Side-chain changes in a minibinder against bacterial argininosuccinate lyase

Target, bacterial argininosuccinate lyase: MRAIPALKGGLFVLLAISASAGPALAEDLTFTLNNATGAAVTEFYLSPANVDDWEENLLGNDALPAGTATDVTVADGRTTCLYDIKTVFKDGDEVDDRGIDLCQLGAYTIHE

Starting binder: QPPHGRHGEMIPKEYVELFKRQIREYLERNGYKNVTDEEVEEVYKIYQLEFGKFMYEYMRRQAQ

Here is the predicted structure of the unmutated complex.
Amino acid sequence: MRAIPALKGGLFVLLAISASAGPALAEDLTFTLNNATGAAVTEFYLSPANVDDWEENLLGNDALPAGTATDVTVADGRTTCLYDIKTVFKDGDEVDDRGIDLCQLGAYTIHE
Amino acid sequence: QPPHGRHGEMIPKEYVELFKRQIREYLERNGYKNVTDEEVEEVYKIYQLEFGKFMYEYMRRQAQ
Repeated sequence: MRAIPALKGGLFVLLAISASAGPALAEDLTFTLNNATGAAVTEFYLSPANVDDWEENLLGNDALPAGTATDVTVADGRTTCLYDIKTVFKDGDEVDDRGIDLCQLGAYTIHE
Repeated sequence: QPPHGRHGEMIPKEYVELFKRQIREYLERNGYKNVTDEEVEEVYKIYQLEFGKFMYEYMRRQAQ
């Protein structure tokens, strides 16, 4: 196992983004949650679109600080793709997005 | 306090996978051999917020 140095500066700017890759058909429902806001996320919920109740808070007792990101993995044993998302912020604001195709989701970025 | 007008942006998996491929290629060009998926993930995590912000702007332009 080797240490990989931080590739600070230029990497992101120097990379061209091309959509030439084939469709992603992942078995895992894994995506990046980016908190690009000025407030911490205190609660994060996913629920299949056909279920009317929010399920467990995926952050548990942890918060996702302002200007940070984390990985989310949905390992609930389901085969469905459509989920509702609820994000609760420390300042009491909530963001709901419904009917999100987690099978195609790579990252979910919340911004102001 | 007034609402902040926050919105979620969905970035398709194919763009994340493309970025990870570019990370691997960058590492290989700079002398790293036999780069593992775990090593690519390590680098991705360092840049994932900046990638997400870049993709937000990119997706907005594509919708114009």

All structures and binding effects are predicted from computer-generated interfaces, and none is measured.

1. Model output for E9->Q with M10->P: improved binding. Both lie in the binder's strand. Q9 preserves the backbone hydrogen bonding to target T109, while P10 retains methionine's contact with target I100 but gives up L105 and Y108. The contacts do not explain the gain, and neither change is tested alone. This variant becomes the template, the best design so far and the basis for further changes.

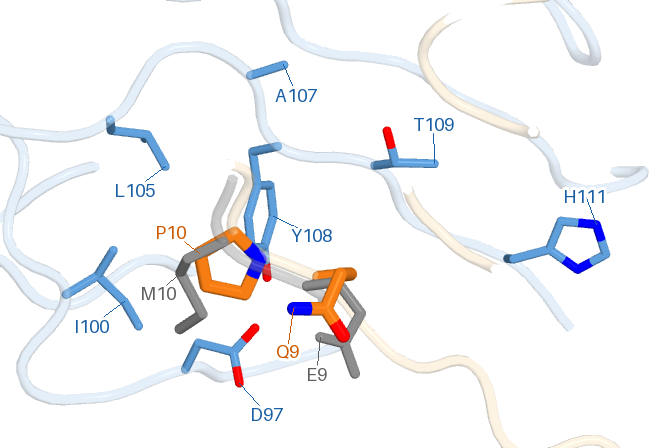
E9->Q and M10->P near target I100, L105, Y108 and T109, with old side chains in gray, new ones in orange and target residues in blue. Only one of the repeated predictions is pictured each time, with dashes for its possible hydrogen bonds; the text counts only contacts that most of the models share.

2. It seems that V16->Y with K45->R, when placed in the template, is highly unfavorable to predicted binding. In the first helix, Y16 extends beyond valine's partner, target G106, to T32 and A107. In the second, R45 trades lysine's salt bridge with target D71 for contact with A69. Binder Y44 also loses its hydrogen bond to target T32, possibly through crowding by the new ring. The template stays.

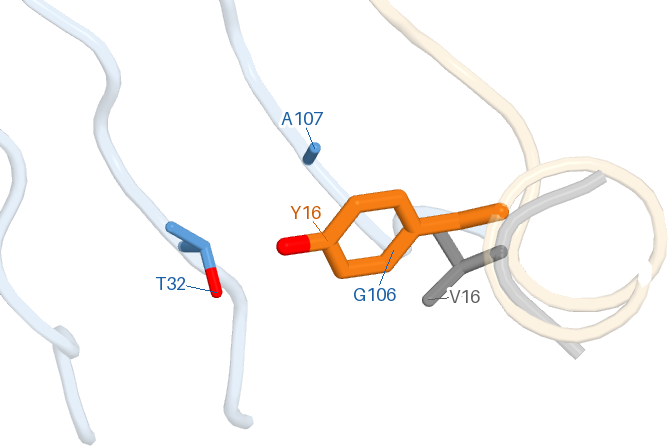
V16->Y beside target T32, G106 and A107.

3. In the P12->G, Y47->Q variant, the binder's predicted hold on the target is much weaker. Strand position 12 only grazes target Q104 and G106 with either residue, though glycine may loosen the backbone. In the second helix, Y47 lies against target L7 and hydrogen-bonds to its backbone, whereas the smaller Q47 merely brushes A6. Binder Y44 and Q48 also lose hold of target T32. Neither change is kept.

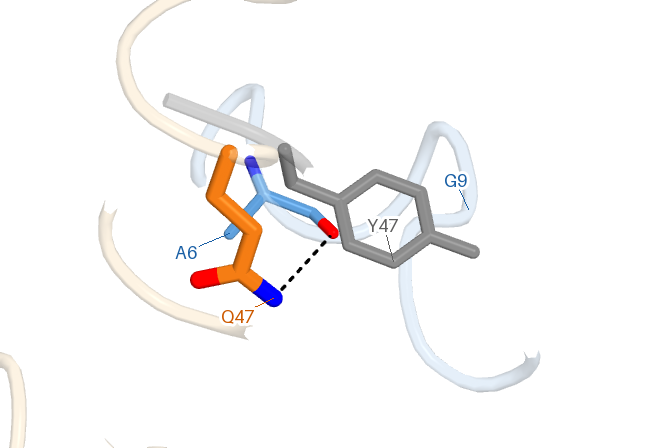
Y47->Q near target A6 and G9, with the old binder superimposed on the new pose.

4. For I11->Y with E14->I, the model expects binding to fall. Y11 keeps the strand's backbone bonds to target G106 and A107, but leaves isoleucine's side-chain contact with A107 to lie against T109 and hydrogen-bond to H111. I14, in the first helix, loses glutamate's marginal contact with target A19. The binder settles differently, perhaps to accommodate the ring, and the pair is dropped.

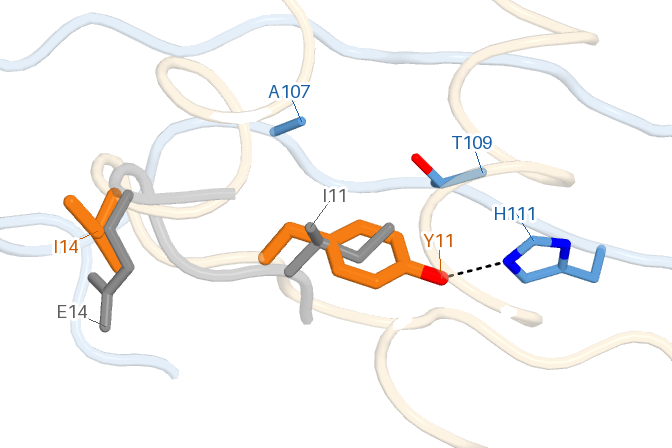
I11->Y and E14->I with target A107, T109 and H111, the old binder overlaid on the new pose.

5. Model output for Q48->A: improved binding. Glutamine in the second helix rests against target T32 and A69, while alanine only skims T32 and N34. Its neighbor, binder L49, gains contact with target N34. A small, helix-favoring residue probably lets the helix sit more snugly against these target strands. A48 enters the template.

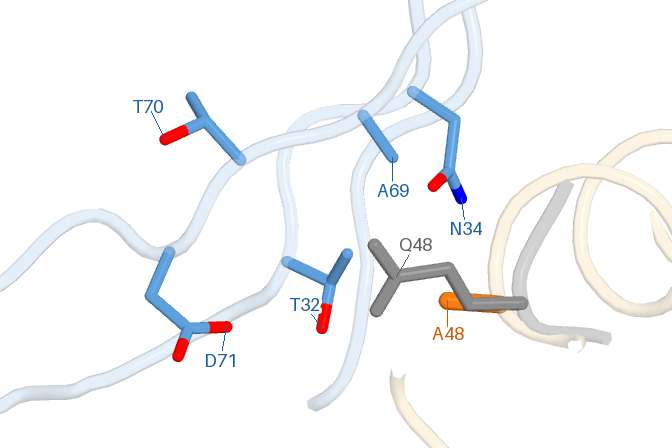
Q48->A facing target T32, N34 and A69.

6. Adding Q22->L and F54->L to the template appears unfavorable to predicted binding. Q22, in the first helix, touches target V13 and hydrogen-bonds to its backbone, and F54, in the second, meets target F12. Leucine can supply neither that bond nor an aromatic face, and neither replacement keeps a stable contact. Binder F19 also loses target L11. The template is retained.

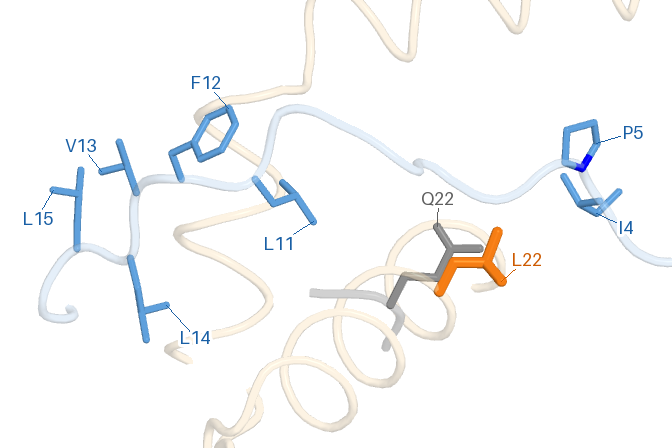
Q22->L near target L11, F12 and V13.

7. In the P10->E variant, the modelled hold on the target is weaker. Proline contacts target I100 and Y108 in the template, while glutamate contacts I100 and L105. A carboxylate is probably a poor match for this largely nonpolar patch. Farther away, the backbone of binder G52 loses its hydrogen bond to target T109. P10 stays.

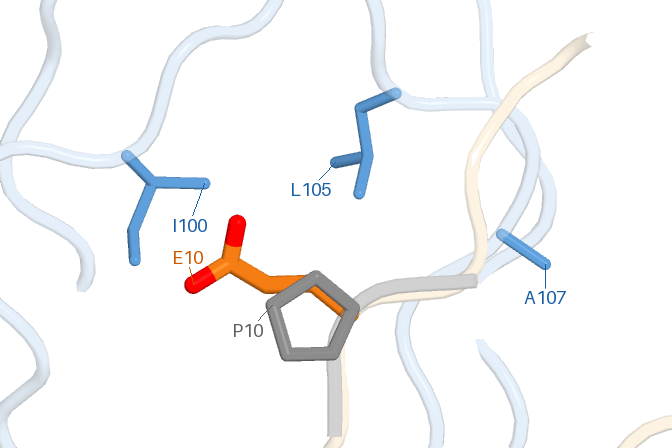
P10->E beside target I100, L105 and A107, with the old binder aligned to the new pose.

8. For P12->K with L49->F, the model expects binding to fall sharply. K12, like proline, is only marginally in touch with the target. L49 fits against target N34, A36, G67 and T68, but F49 keeps just A36 and G67. Along the same helix, binder G52 and Y56 lose target T109, and binder K53 loses target A36, suggesting that the ring props the helix away. Both changes are discarded.

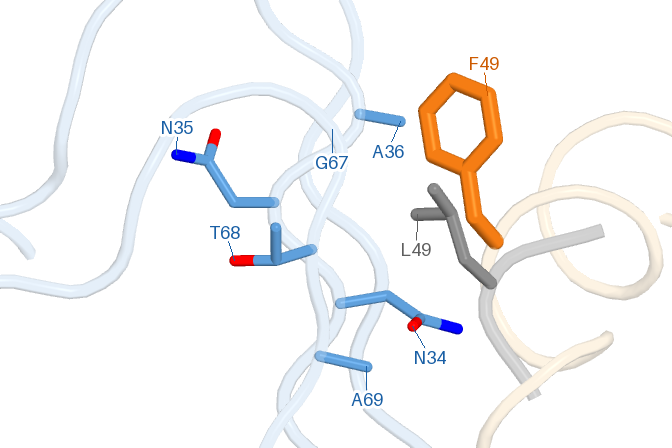
L49->F at target N34, A36, G67 and T68.

9. Model output for V35->L: essentially unaltered binding. Valine in this binder loop has no stable partner on the target, and leucine only brushes target R2. A close approach between the like charges of binder E41 and target D71 disappears without evident benefit. The template keeps V35.

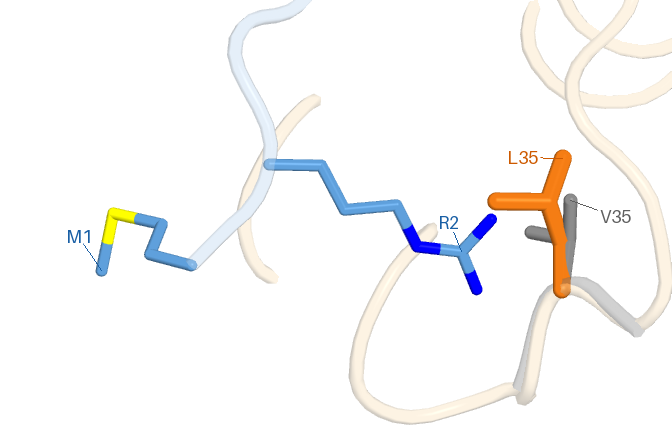
V35->L near target M1 and R2.

10. On its own, L49->W seems highly unfavorable to predicted binding. Of leucine's partners, tryptophan retains only target A36. Binder G52, K53 and Y56 lose the same contacts as in the F49 variant, and new contacts from binder R6 and H7 to target H111 do not compensate. This isolated change supports the inference that the site has too little room for a bulky ring. L49 stays.

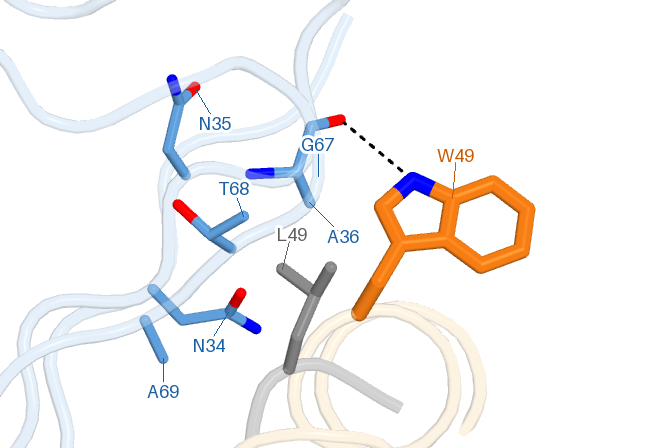
L49->W at target N34, A36, G67 and T68.

11. In the L18->M, K45->M variant, the predicted hold on the target is stronger. M18, in the first helix, loses leucine's faint contacts with target L14, L15 and A16. M45 gives up the salt bridge to target D71 and instead lies along T32, T70 and D71. A flexible, uncharged chain may cover this surface better than lysine does, although the effect cannot be separated from that of M18. Both changes join the template.

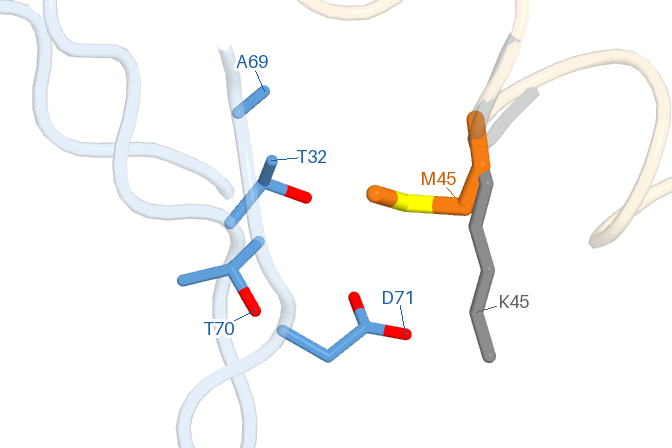
K45->M against target T32, T70 and D71, with the old binder superimposed on the new pose.

12. For L27->F with E39->I, the model expects binding to hold roughly steady. Position 27, in the first helix, has no lasting target contact with either residue. In the second helix, I39 loses only glutamate's glancing contact with target L15. The binder's placement changes, but neither position appears to contribute much, and the template is unchanged.

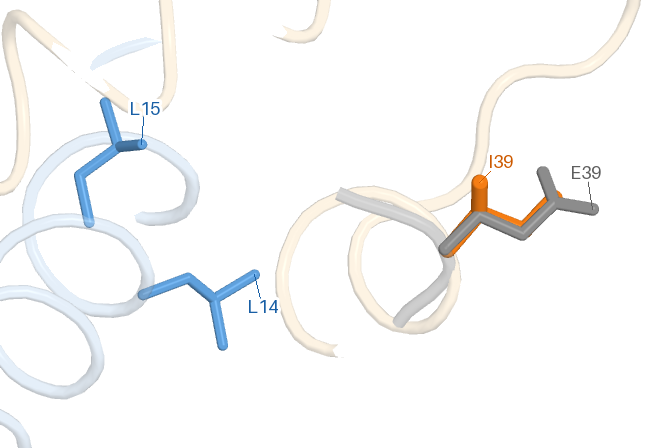
E39->I near target L14 and L15.

13. Model output for T36->S with M45->Y: severely impaired binding. Loop position 36 makes no consistent target contact before or after. Y45 still meets target T70 and D71 but loses T32, and the binder is repositioned. The rigid ring may be unable to follow the surface as methionine does, though an effect of S36 on the binder's loop is not excluded. The pair is set aside.

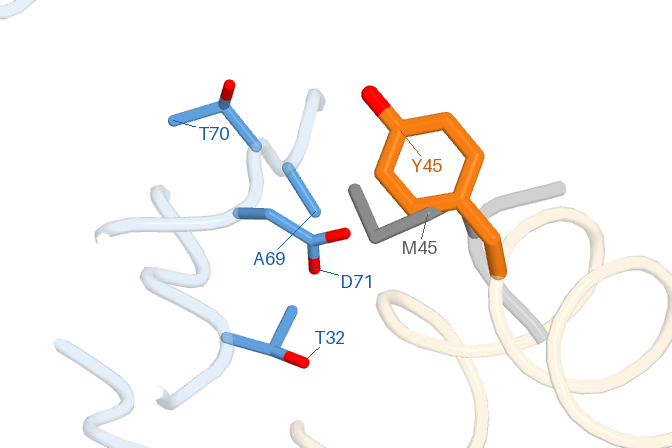
M45->Y beside target T32, T70 and D71.

14. It seems that F51->V, placed in the template, is strongly unfavorable to predicted binding. Neither residue holds a stable target contact here, yet the binder moves and its G52 and Y56 both lose target T109. Phenylalanine may support the binder's own fold, a role that the smaller, less helix-friendly valine would fill poorly. F51 is retained.

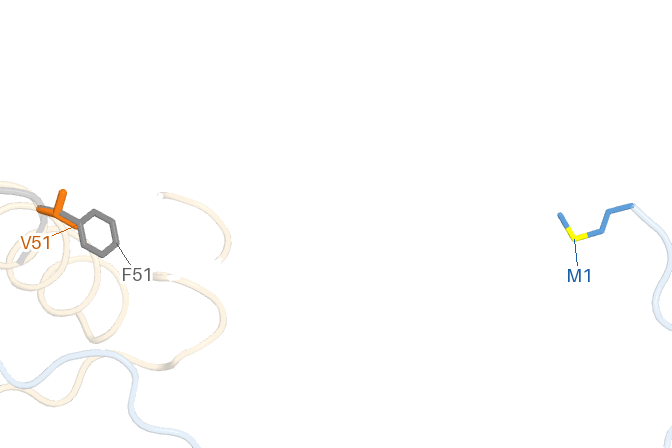
F51->V with target M1.

15. In the E42->Q, L49->Y variant, the computed hold on the target is weaker. Q42, in the second helix, loses glutamate's contact with target L14. Y49 keeps A36, G67 and T68 on the target, but a backbone hydrogen bond replaces leucine's close fit against N34. Binder E41 also moves back near the like-charged target D71. Tyrosine may fit better than the other rings tried here, but the template stays.

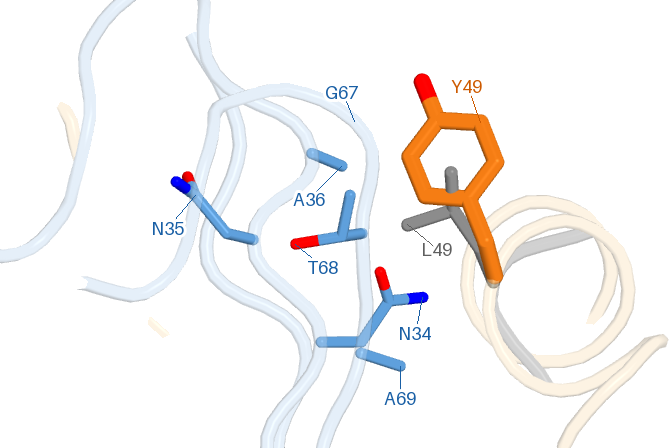
L49->Y at target N34, A36, G67 and T68.

16. For H7->E with Y44->F, the model expects binding to fall. E7 preserves the strand's backbone pairing with target H111. F44 still rests against target T32 but lacks the hydroxyl that hydrogen-bonds to it. Binder M45, L49 and G52 lose their links to target D71, N34 and T109, respectively. The hydroxyl may help position the second helix, though the added charge at position 7 could also matter. Neither change is adopted.

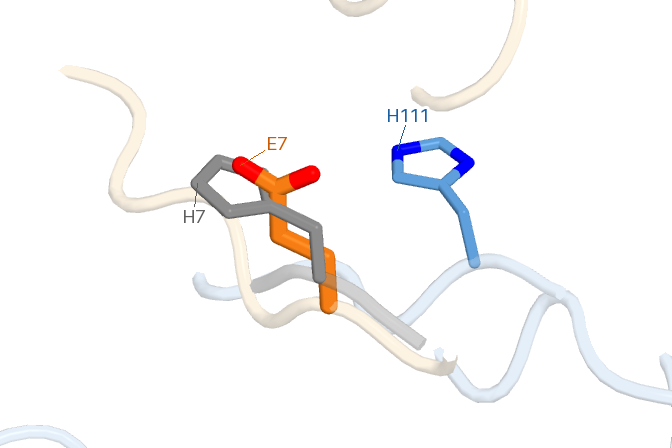
H7->E beside target H111, with the old binder overlaid on the new pose.

17. Model output for I11->E with Y32->I: greatly impaired binding. E11 keeps the backbone bonds to target G106 and A107 and the side-chain contact with A107, and it adds a hydrogen bond to T109. Binder G52 and Y56 both lose that threonine, so glutamate may be competing with the helix for it. In the binder's loop, I32 just grazes target R2, where tyrosine has no stable contact. The template stands.

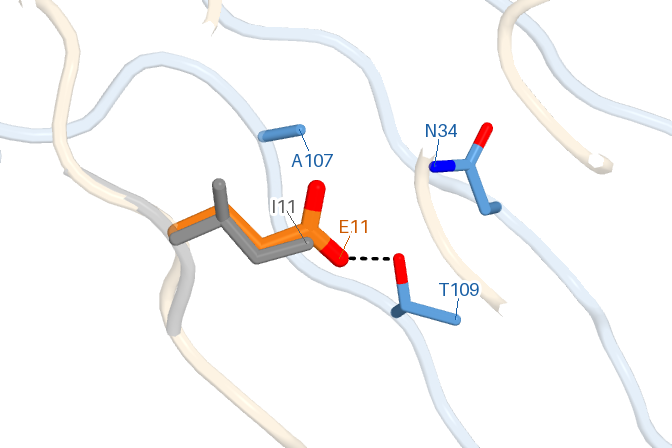
I11->E near target N34, A107 and T109, with the old binder aligned to the new pose.

The best design overall is variant 11, which carries E9->Q, M10->P, L18->M, K45->M and Q48->A. Its interface is modelled with confidence, and its predicted binding is far better than that of the starting binder.

Final binder: QPPHGRHGQPIPKEYVEMFKRQIREYLERNGYKNVTDEEVEEVYMIYALEFGKFMYEYMRRQAQ

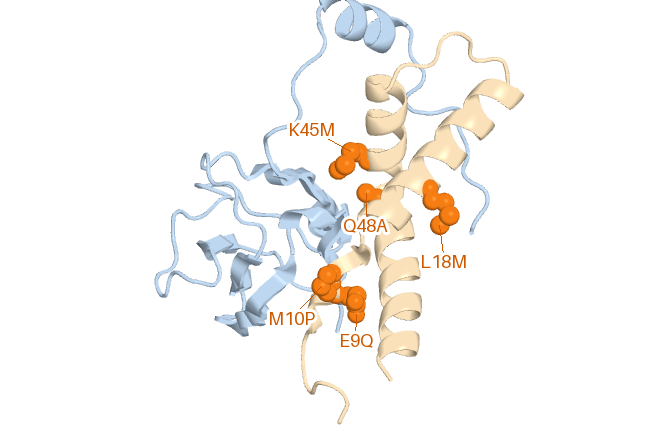
The final complex, with the target in pale blue, the binder in pale orange and side chains that differ from the start as orange spheres.

Against this target, the predictions favor a binder strand whose positions 7, 9 and 11 pair through the backbone with target H111, T109, A107 and G106. They prefer proline to glutamate at binder position 10, facing target I100, and favor keeping isoleucine at 11. Binder R6 forms salt bridges with target D91, D93 and E112, and binder K13 bonds to the backbone of target C103 and Q104, although neither is varied here.

On the second helix, the predictions favor a hydroxyl-bearing Y44 at target T32, a flexible M45 across target T32, T70 and D71, a small A48, and L49 against target N34, A36, G67 and T68. Binder F51 is worth keeping despite its lack of direct contact. Support for the choices at 11, 44 and 45 comes only from paired changes.

The predictions disfavor aromatic rings at binder position 49 and, less certainly, at 11, 16 and 45. They also argue against removing the side chains of binder Q22, Y47 and F54, again on paired evidence. Above all, they favor leaving binder G52 and Y56 seated on target T109, since every variant that loses either contact has weaker predicted binding, even when it gains a hydrogen bond elsewhere.